# Minibinder interface replacements against restriction endonuclease subunit R

The target was restriction endonuclease subunit R from Cyanophyceae, possibly a single domain of it.

Target sequence: MSYSKFSFAQVVELFNLTVTEGAGLFENVPASEISNYLQETLNFNVPLALAVNSEKARSEFIIAPVMLELKKLTNYALFSGVEFNVDESKGLNGYVDFLMSQDPEQIFVKAPVVVIIEAKRDDLAFGLGQCAATLVGAQQFNQDQNREDIELLGAVTTGTVWRFLKLTGNNLQIDLQEYSIREIDKILGILQI

Starting minibinder sequence: MSDMSIEEAVLYMFREGDLEVFISVLRAAGDDPELRELRSRILDDYIEFRLSGLDYEEWRRRR

Computed backbone of the complex, before any changes:
Amino acid sequence: MSYSKFSFAQVVELFNLTVTEGAGLFENVPASEISNYLQETLNFNVPLALAVNSEKARSEFIIAPVMLELKKLTNYALFSGVEFNVDESKGLNGYVDFLMSQDPEQIFVKAPVVVIIEAKRDDLAFGLGQCAATLVGAQQFNQDQNREDIELLGAVTTGTVWRFLKLTGNNLQIDLQEYSIREIDKILGILQI
Amino acid sequence: MSDMSIEEAVLYMFREGDLEVFISVLRAAGDDPELRELRSRILDDYIEFRLSGLDYEEWRRRR
């Protein structure tokens, strides 16, 4: 078992999660200002990513620029395509598309991990299990480093569409609201909570 | 009430319940391995339905 092999139901059952769903769970989170650099980059890159339309193209051309803006705004450590093995006996192992830690160490991942992003080409419901499993893995990693009250933000995204999850204790919040890349200021605001 | 089949009970919960209530009801039904497998499939279908933004009849037609 690995992060990518979990269905949503498997994560909920195996890790005994409670789940809260609702539209607009992050409605009151303020938008973040975005740099001219990101605006120009997305203006050029988004049409290219849509034309190529692979998960990798969307990840490299849209999601990575967004995550680099977030890096600049927070100074958190940003990891891309890294192996994140926490507990192989529970299936909490595998590669993570994007991971951020509040610790500025950039060579290897240190607690507390606070952001997990899962890239998909299309159906975001398909990535929900993997994202949730990786959030549980990140929470366990933080707990192993004596960081126990860390809330973790997750997202599943095609680059142009974003959906958010939040893990707090054993409660997984799933926002039913989709966010478009046209709302990048709101997306960056949510990513900074 | 004679036609409240398992399928019809699930349909009712899809239309009237929410995810938290749905999970609670499914957990209360027990830990039998076959029941676990059934409720995992139902739960995966439910979350897919909720994320679709469709009403149940339209979602069901597209499956």
């Amino acid at each position: 078992m690995s992060y990518s092999k979990f269905s949503f139901a498997q994560v909920v059952e195996l890790f005994n999660l409670t789940v809260t769903e609702g539209a607009g769970l992050f409605e009151n989170v303020p938008a973040s200002e975005i740099s001219n650099y990101l605006q120009e980059t997305l203006n050029f890159n988004v049409p290219l990513a849509l034309a190529v339309n692979s998960e990798k193209a969307r990840s490299e051309f849209i999601i990575a620029p967004v995550m680099l803006e977030l890096k600049k705004l927070t100074n958190y450590a940003l990891f891309s395509g890294v192996e994140f093995n926490v507990d192989e006996s529970k299936g909490l192992n595998g590669y993570v598309d994007f991971l951020m830690s509040q610790d500025p160490e950039q060579i290897f991942v240190k607690a507390p991990v606070v952001v997990i992003i899962e890239a998909k080409r299309d159906d975001l419901a398909f990535g929900l299990g993997q994202c949730a499993a990786t959030l549980v893995g990140a929470q366990q990693f933080n707990q192993d480093q004596n960081r126990e009250d860390i809330e973790l933000l997750g997202a599943v995204t095609t680059g142009t569409v974003w959906r958010f999850l939040k893990l707090t204790g054993n409660n997984l919040q799933i926002d039913l609201q989709e966010y478009s890349i046209r709302e990048i200021d709101k997306i960056l605001g949510i990513l900074q909570i | 009430m004679s036609d409240m089949s398992i399928e019809e009970a699930v349909l009712y919960m899809f239309r009237e319940g929410d995810l938290e209530v749905f999970i609670s009801v499914l957990r209360a039904a027990g830990d039998d391995p076959e029941l676990r497998e059934l409720r995992s499939r139902i739960l995966d279908d439910y979350i897919e339905f909720r994320l679709s933004g469709l009403d149940y009849e339209e979602w069901r037609r597209r499956r």

All structures and effects on binding described here were computed, and none has been tested experimentally.

## Binder helices 2 and 3

The first mutant changed binder Ser40 to Met, and predicted target engagement improved over the starting design. Ser40, in helix 3, had only grazed target Ala9 and Glu13, whereas Met packed against both and against Gln10. The longer, flexible side chain probably covered helical surface that Ser could not reach. Met40 was carried forward.

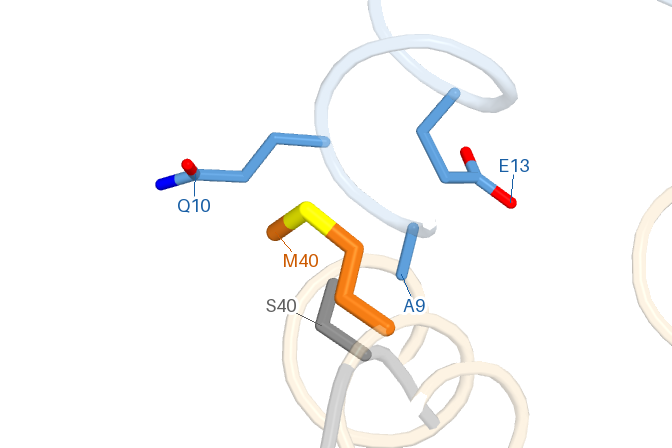
Binder Ser40 to Met beside target Ala9, Gln10 and Glu13, with the old side chain gray, the new one orange and target residues blue. Dashes in these pictures mark polar contacts in a single prediction; the description keeps to bonds found in a majority of the models.

With binder Arg39 to Thr and Arg50 to Asn, the modeled grip was looser than that of the best design so far. These helix 3 arginines had formed salt bridges with target Glu13 and Glu21, respectively, and Arg50 had also lain against target Leu176. The mutant could not be placed reliably on the target. Short, neutral side chains cannot form such bridges, a plausible cause, though the two losses were not separated.

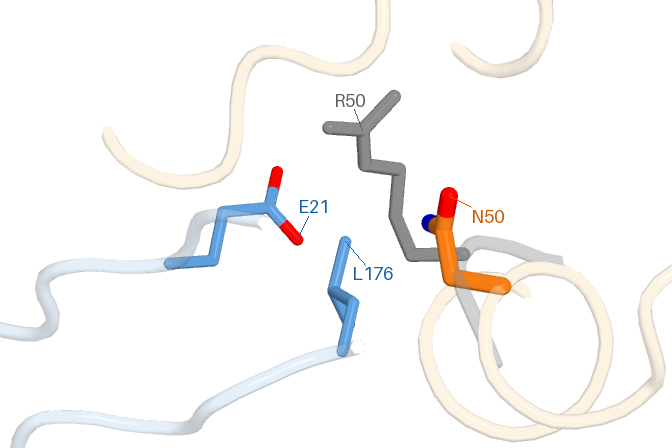
Binder Arg50 to Asn, with target Glu21 and Leu176.

Binder Leu19 to Ser together with Met40 to Ser appeared to impair predicted binding severely. Leu19, in helix 2, had rested on Val19 and Glu21 of a target strand, and Met40 on target Ala9, Gln10 and Glu13. No dependable bound arrangement emerged. Since the starting design had docked with Ser40, the loss of nonpolar bulk at position 19 probably contributed.

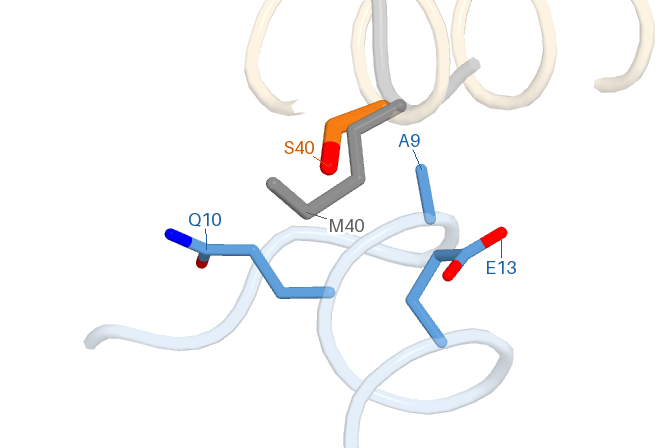
Binder Met40 to Ser, superposed on the earlier design's pose, with target Ala9, Gln10 and Glu13.

## Around target Phe8 and Glu21

Binder Ile47 to Leu and Arg50 to Lys were modeled next, and they appeared to leave binding unaffected. Leu47, in helix 3, kept the contact with target Phe8 and added Leu128. Lys50 stayed against target Leu176 but lacked the salt bridge to Glu21. A packing gain may have offset an electrostatic loss. Neither replacement was kept.

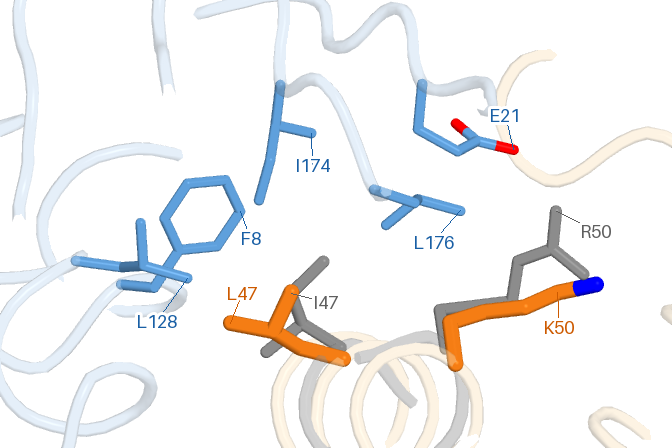
Binder Ile47 to Leu and Arg50 to Lys, with target Phe8, Glu21, Leu128, Ile174 and Leu176.

After binder Glu20 to Asp and Leu43 to Tyr, the computed complex held about as well as before. The shorter Asp lost the hydrogen bond from helix 2 to target Thr20. Tyr43, in helix 3, covered the same target residues as Leu, namely Phe8, Ala9 and Val12, while binder Leu19 and Ile23 lost contact with target Val19. The ring seemed to fit without offering a clear advantage, and the pair was not adopted.

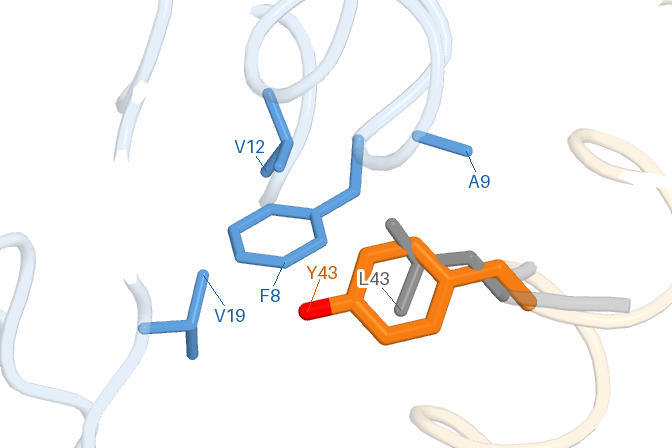
Binder Leu43 to Tyr, with target Phe8, Ala9, Val12 and Val19.

The binder Asp18 to Thr mutant was predicted to bind more strongly than the best design so far. Asp18, in the loop before helix 2, had made no lasting target contact, and Thr only brushed target Glu21. However, binder Leu19 gained a backbone hydrogen bond to Glu21, while binder Tyr46 lost its hydrogen bond to that residue. Removing a negative charge near the glutamate may have let the loop settle. Thr18 was retained.

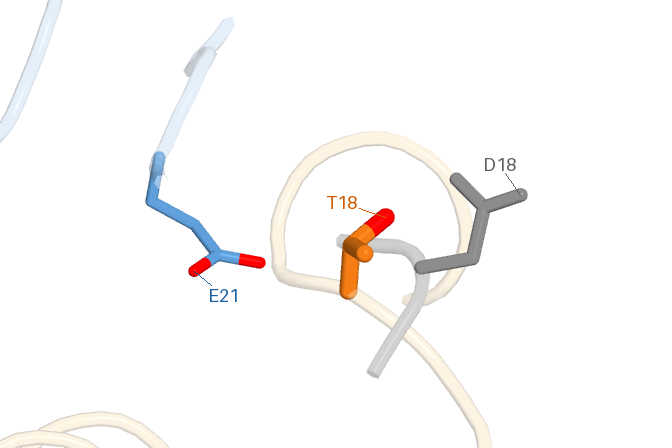
Binder Asp18 to Thr, with target Glu21.

## Along target Ser7 to Glu13

Binder Arg36 to Leu with Met40 to Pro reduced predicted engagement relative to the best design so far. Leu36, in helix 3, lost the faint contact of Arg with target Glu13. Pro40 scarcely reached target Ala9 and gave up Gln10 and Glu13. The lost packing was a likely cause, and proline, lacking a backbone NH, may also have disturbed the helix.

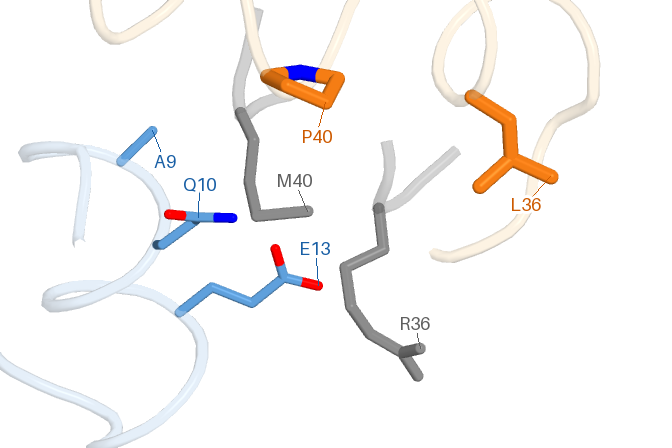
Binder Met40 to Pro and Arg36 to Leu, with target Ala9, Gln10 and Glu13.

For binder Asp44 to Leu with Leu51 to Tyr, the predicted grip was far looser than before. In helix 3, Asp44 had hydrogen-bonded to target Ser7 and the backbone of Phe8 and Ala9, as suits a carboxylate at the start of a target helix. Leu51 had nestled against target Ala125, Leu128 and Arg163. Modeling found no convincing position for the mutant. Leu cannot make those side-chain hydrogen bonds and Tyr may have been too large, but either could have been responsible.

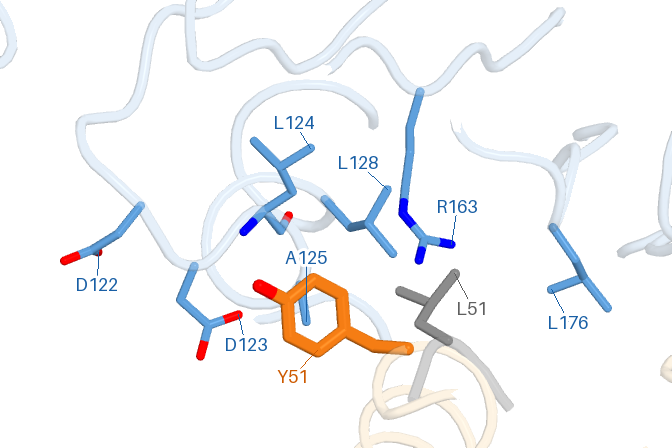
Binder Leu51 to Tyr, superposed on the earlier design's pose, with target Asp122 to Ala125, Leu128, Arg163 and Leu176.

Binder Arg36 to Ser with Met40 to Asp appeared to impair binding in the model. Ser36 had no stable contact, and Asp40 retained only target Ala9. Asp was shorter than Met and placed negative charge near target Glu13, both plausible penalties. A new salt bridge from binder Arg27 to Glu13 evidently did not compensate.

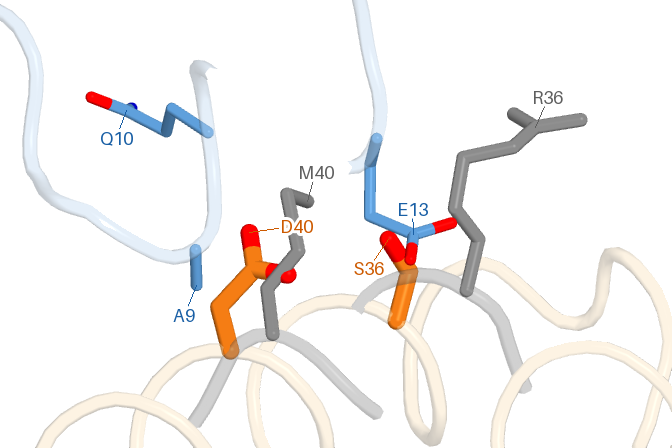
Binder Met40 to Asp and Arg36 to Ser, with target Ala9, Gln10 and Glu13.

The next model carried binder Ile23 to Val and Arg36 to Lys, which appeared to enhance binding. Val23, in helix 2, preserved the contacts with target Val12 and Val19. Lys36 lay against target Glu13 and formed a salt bridge where Arg had hardly touched. Binder Leu26 and Arg27 also engaged Glu13, binder Arg39 lost its bridge to it, and binder Leu19 reached target Ile174. The gain may have come from this rearrangement, and both replacements were kept.

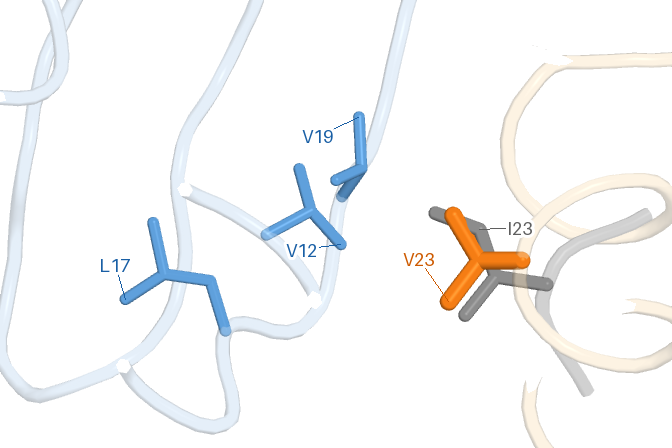
Binder Ile23 to Val, with target Val12, Leu17 and Val19.

## The periphery and the patch at target Phe8 and Leu128

With binder Asp3 to Glu, the predicted stability of the complex stayed about the same. Neither side chain at this helix 1 position made a persistent target contact, consistent with a neutral exchange of like charges away from the interface. Asp3 remained.

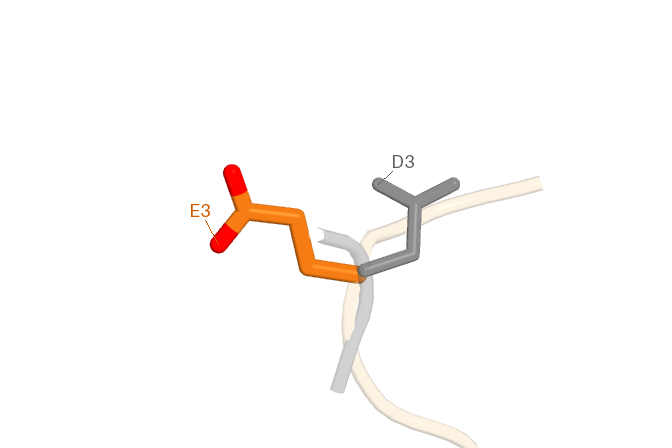
Binder Asp3 to Glu, with no target residue near enough to be drawn.

The mutant combining binder Asp45 to Glu and Ile47 to Leu seemed, in the model, to bind more strongly than the best design so far. Position 45, in helix 3, stayed clear of the target. Leu47 added target Ala125 to the contacts with Phe8 and Leu128, and binder Thr18 and Glu20 made new contacts with target Glu21. Leu may have fitted the nonpolar patch better, although it had given no net gain alongside Lys50, and Glu45 may have helped by favoring a helix. Both were carried forward.

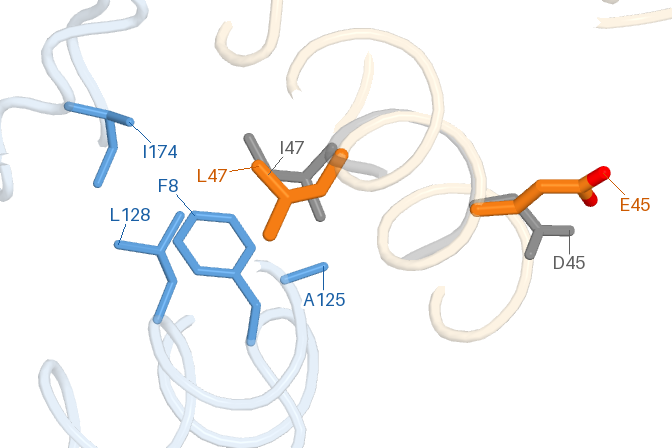
Binder Ile47 to Leu and Asp45 to Glu, with target Phe8, Ala125, Leu128 and Ile174.

Binder Lys36 to Arg with Arg39 to Trp gave predicted engagement comparable to that of the best design so far. Arg36 now reproduced the packing and salt bridge with target Glu13, suggesting that either long cation could serve in this setting. Position 39 made no sustained contact as Arg or Trp. The pair was not retained.

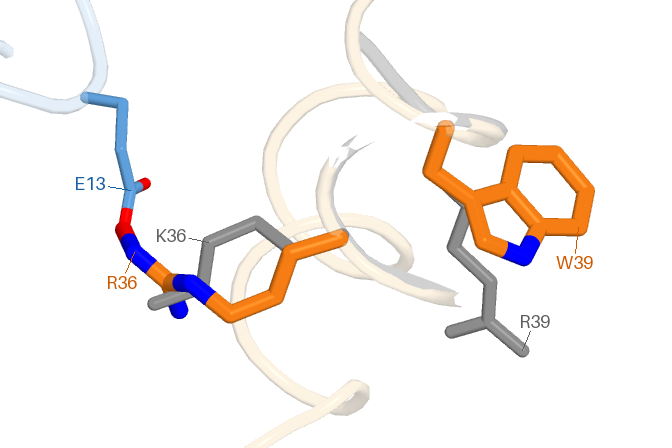
Binder Lys36 to Arg and Arg39 to Trp, with target Glu13.

The binder Leu47 to Trp mutant had a much looser modeled grip. Trp kept target Phe8 but exchanged Ala125 and Leu128 for Ala9 and Val19. Binder Thr18, Leu19 and Glu20 each lost a contact as well. The indole was probably too large for a site that accommodated Ile and Leu, and so shifted the neighboring interface.

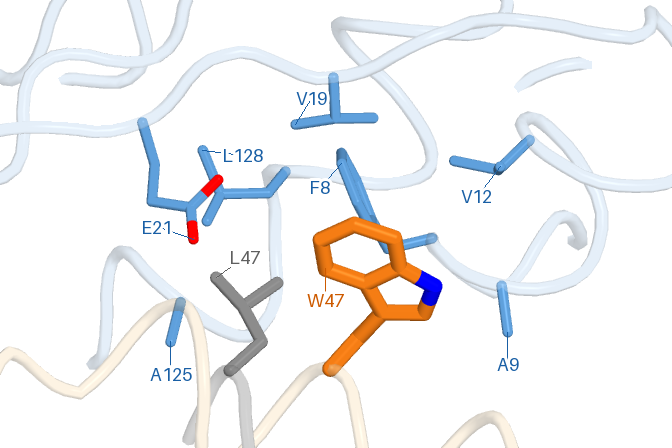
Binder Leu47 to Trp, with target Phe8, Ala9, Val12, Val19, Glu21, Ala125 and Leu128.

## Target Glu13 and the Thr18 to Glu21 strand

Binder Lys36 to Ile appeared to impair computed binding sharply. Ile still touched target Glu13 but could not form the salt bridge, and a restored bridge from binder Arg39 did not make up for it. Binder Leu19 also lost target Ile174, and binder Glu20 its hydrogen bond to the backbone of target Glu21. This single replacement suggested that position 36 needed charge as well as contact in this design.

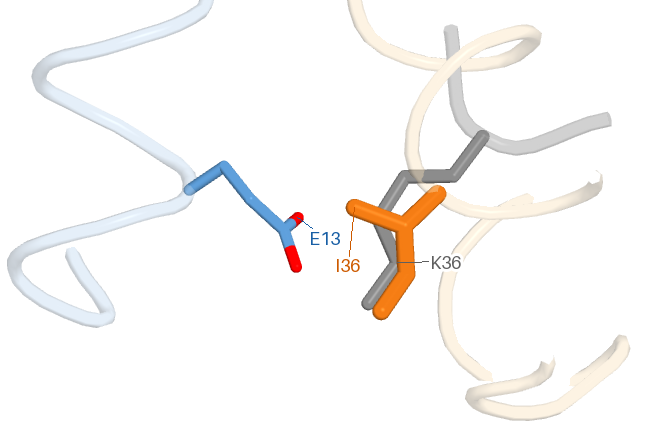
Binder Lys36 to Ile, with target Glu13.

Binder Glu20 to His and Lys36 to Leu were then modeled, and they appeared to weaken binding greatly. Glu20 had lain along target Val19 and Thr20 and bonded to the backbone of Glu21, whereas His only hydrogen-bonded to the Val19 backbone. Leu36, like Ile, touched target Glu13 without a salt bridge. That loss may have sufficed, so the effect of His20 remained uncertain.

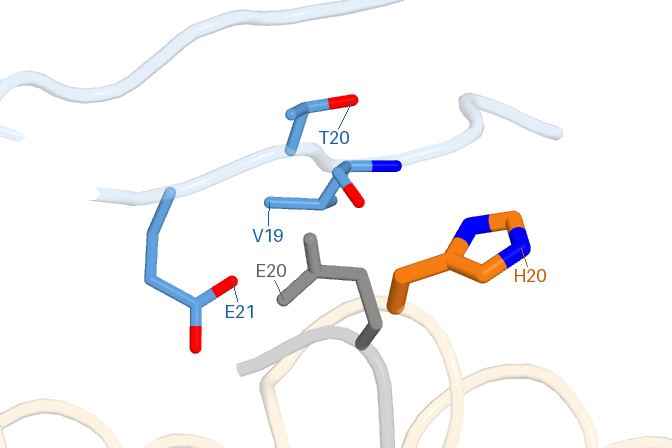
Binder Glu20 to His, with target Val19, Thr20 and Glu21.

Owing to binder Glu16 to His and Glu20 to Gln, the predicted complex strengthened. Position 16, in helix 1, made no regular target contact in either form. Gln20 packed against target Thr18 and hydrogen-bonded to the Val19 backbone, without the like-charge pairing of Glu20 with target Glu21. His20 had made a similar bond, but in a mutant lacking Lys36. Less negative charge facing an acidic target surface may explain the gain, though neither replacement was tested alone. Both were kept.

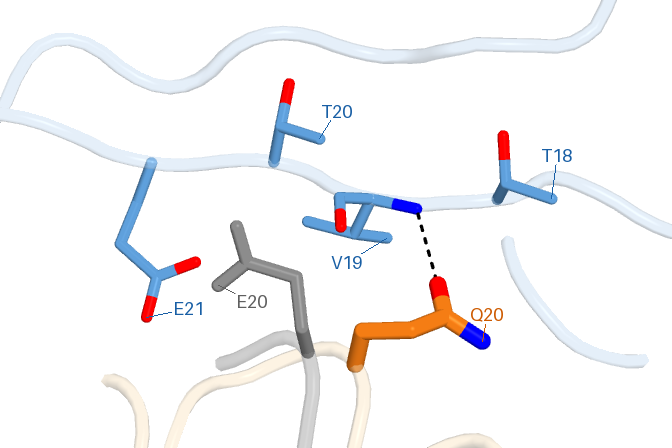
Binder Glu20 to Gln, with target Thr18, Val19, Thr20 and Glu21.

## The interface as a whole

This last mutant was the best design overall and was predicted to bind far better than the starting design, with a confidently modeled interface. It carried binder Glu16 to His, Asp18 to Thr, Glu20 to Gln, Ile23 to Val, Arg36 to Lys, Ser40 to Met, Asp45 to Glu and Ile47 to Leu.

Final sequence: MSDMSIEEAVLYMFRHGTLQVFVSVLRAAGDDPELKELRMRILDEYLEFRLSGLDYEEWRRRR

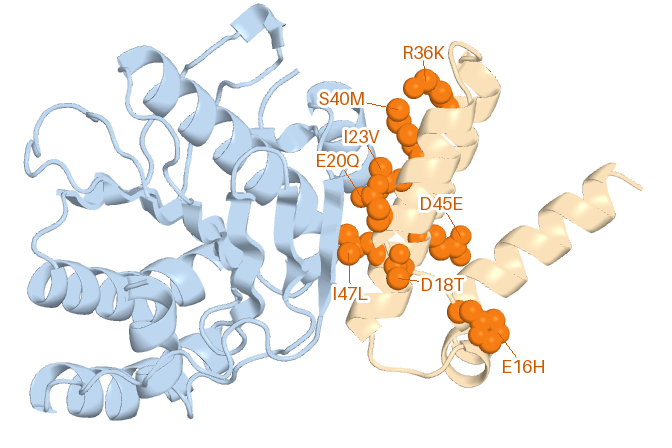
The final complex, with the target pale blue, the binder pale orange and side chains that differ from the start as orange spheres.

The predictions favored a nonpolar center of moderately sized side chains. Binder Leu43, Leu47 and Leu51 covered target Phe8, Ala9, Ala125 and Leu128, and Met40 spanned target Ala9, Gln10 and Glu13. From helix 2, Leu19 lay on target Val19, Glu21 and Ile174, and Val23 on target Val12.

Around that center, the models favored a long cation at binder position 36, joined by Arg27, against target Glu13, and Arg50 against target Glu21. They also favored neutral polar residues at binder positions 18 and 20 beside the target strand. Binder Asp44 bonded to target Ser7 and the adjacent backbone, although its role, like those of Leu19, Arg50 and Leu51, was probed only in double mutants.

The clearest features to avoid, according to the predictions, were Trp at binder position 47 and a nonpolar residue in place of Lys36. Ser at position 40 was also less favorable than Met. Paired replacements argued more tentatively against Pro or Asp at 40, Ser at 19, Leu at 44, Asn at 50 and Tyr at 51.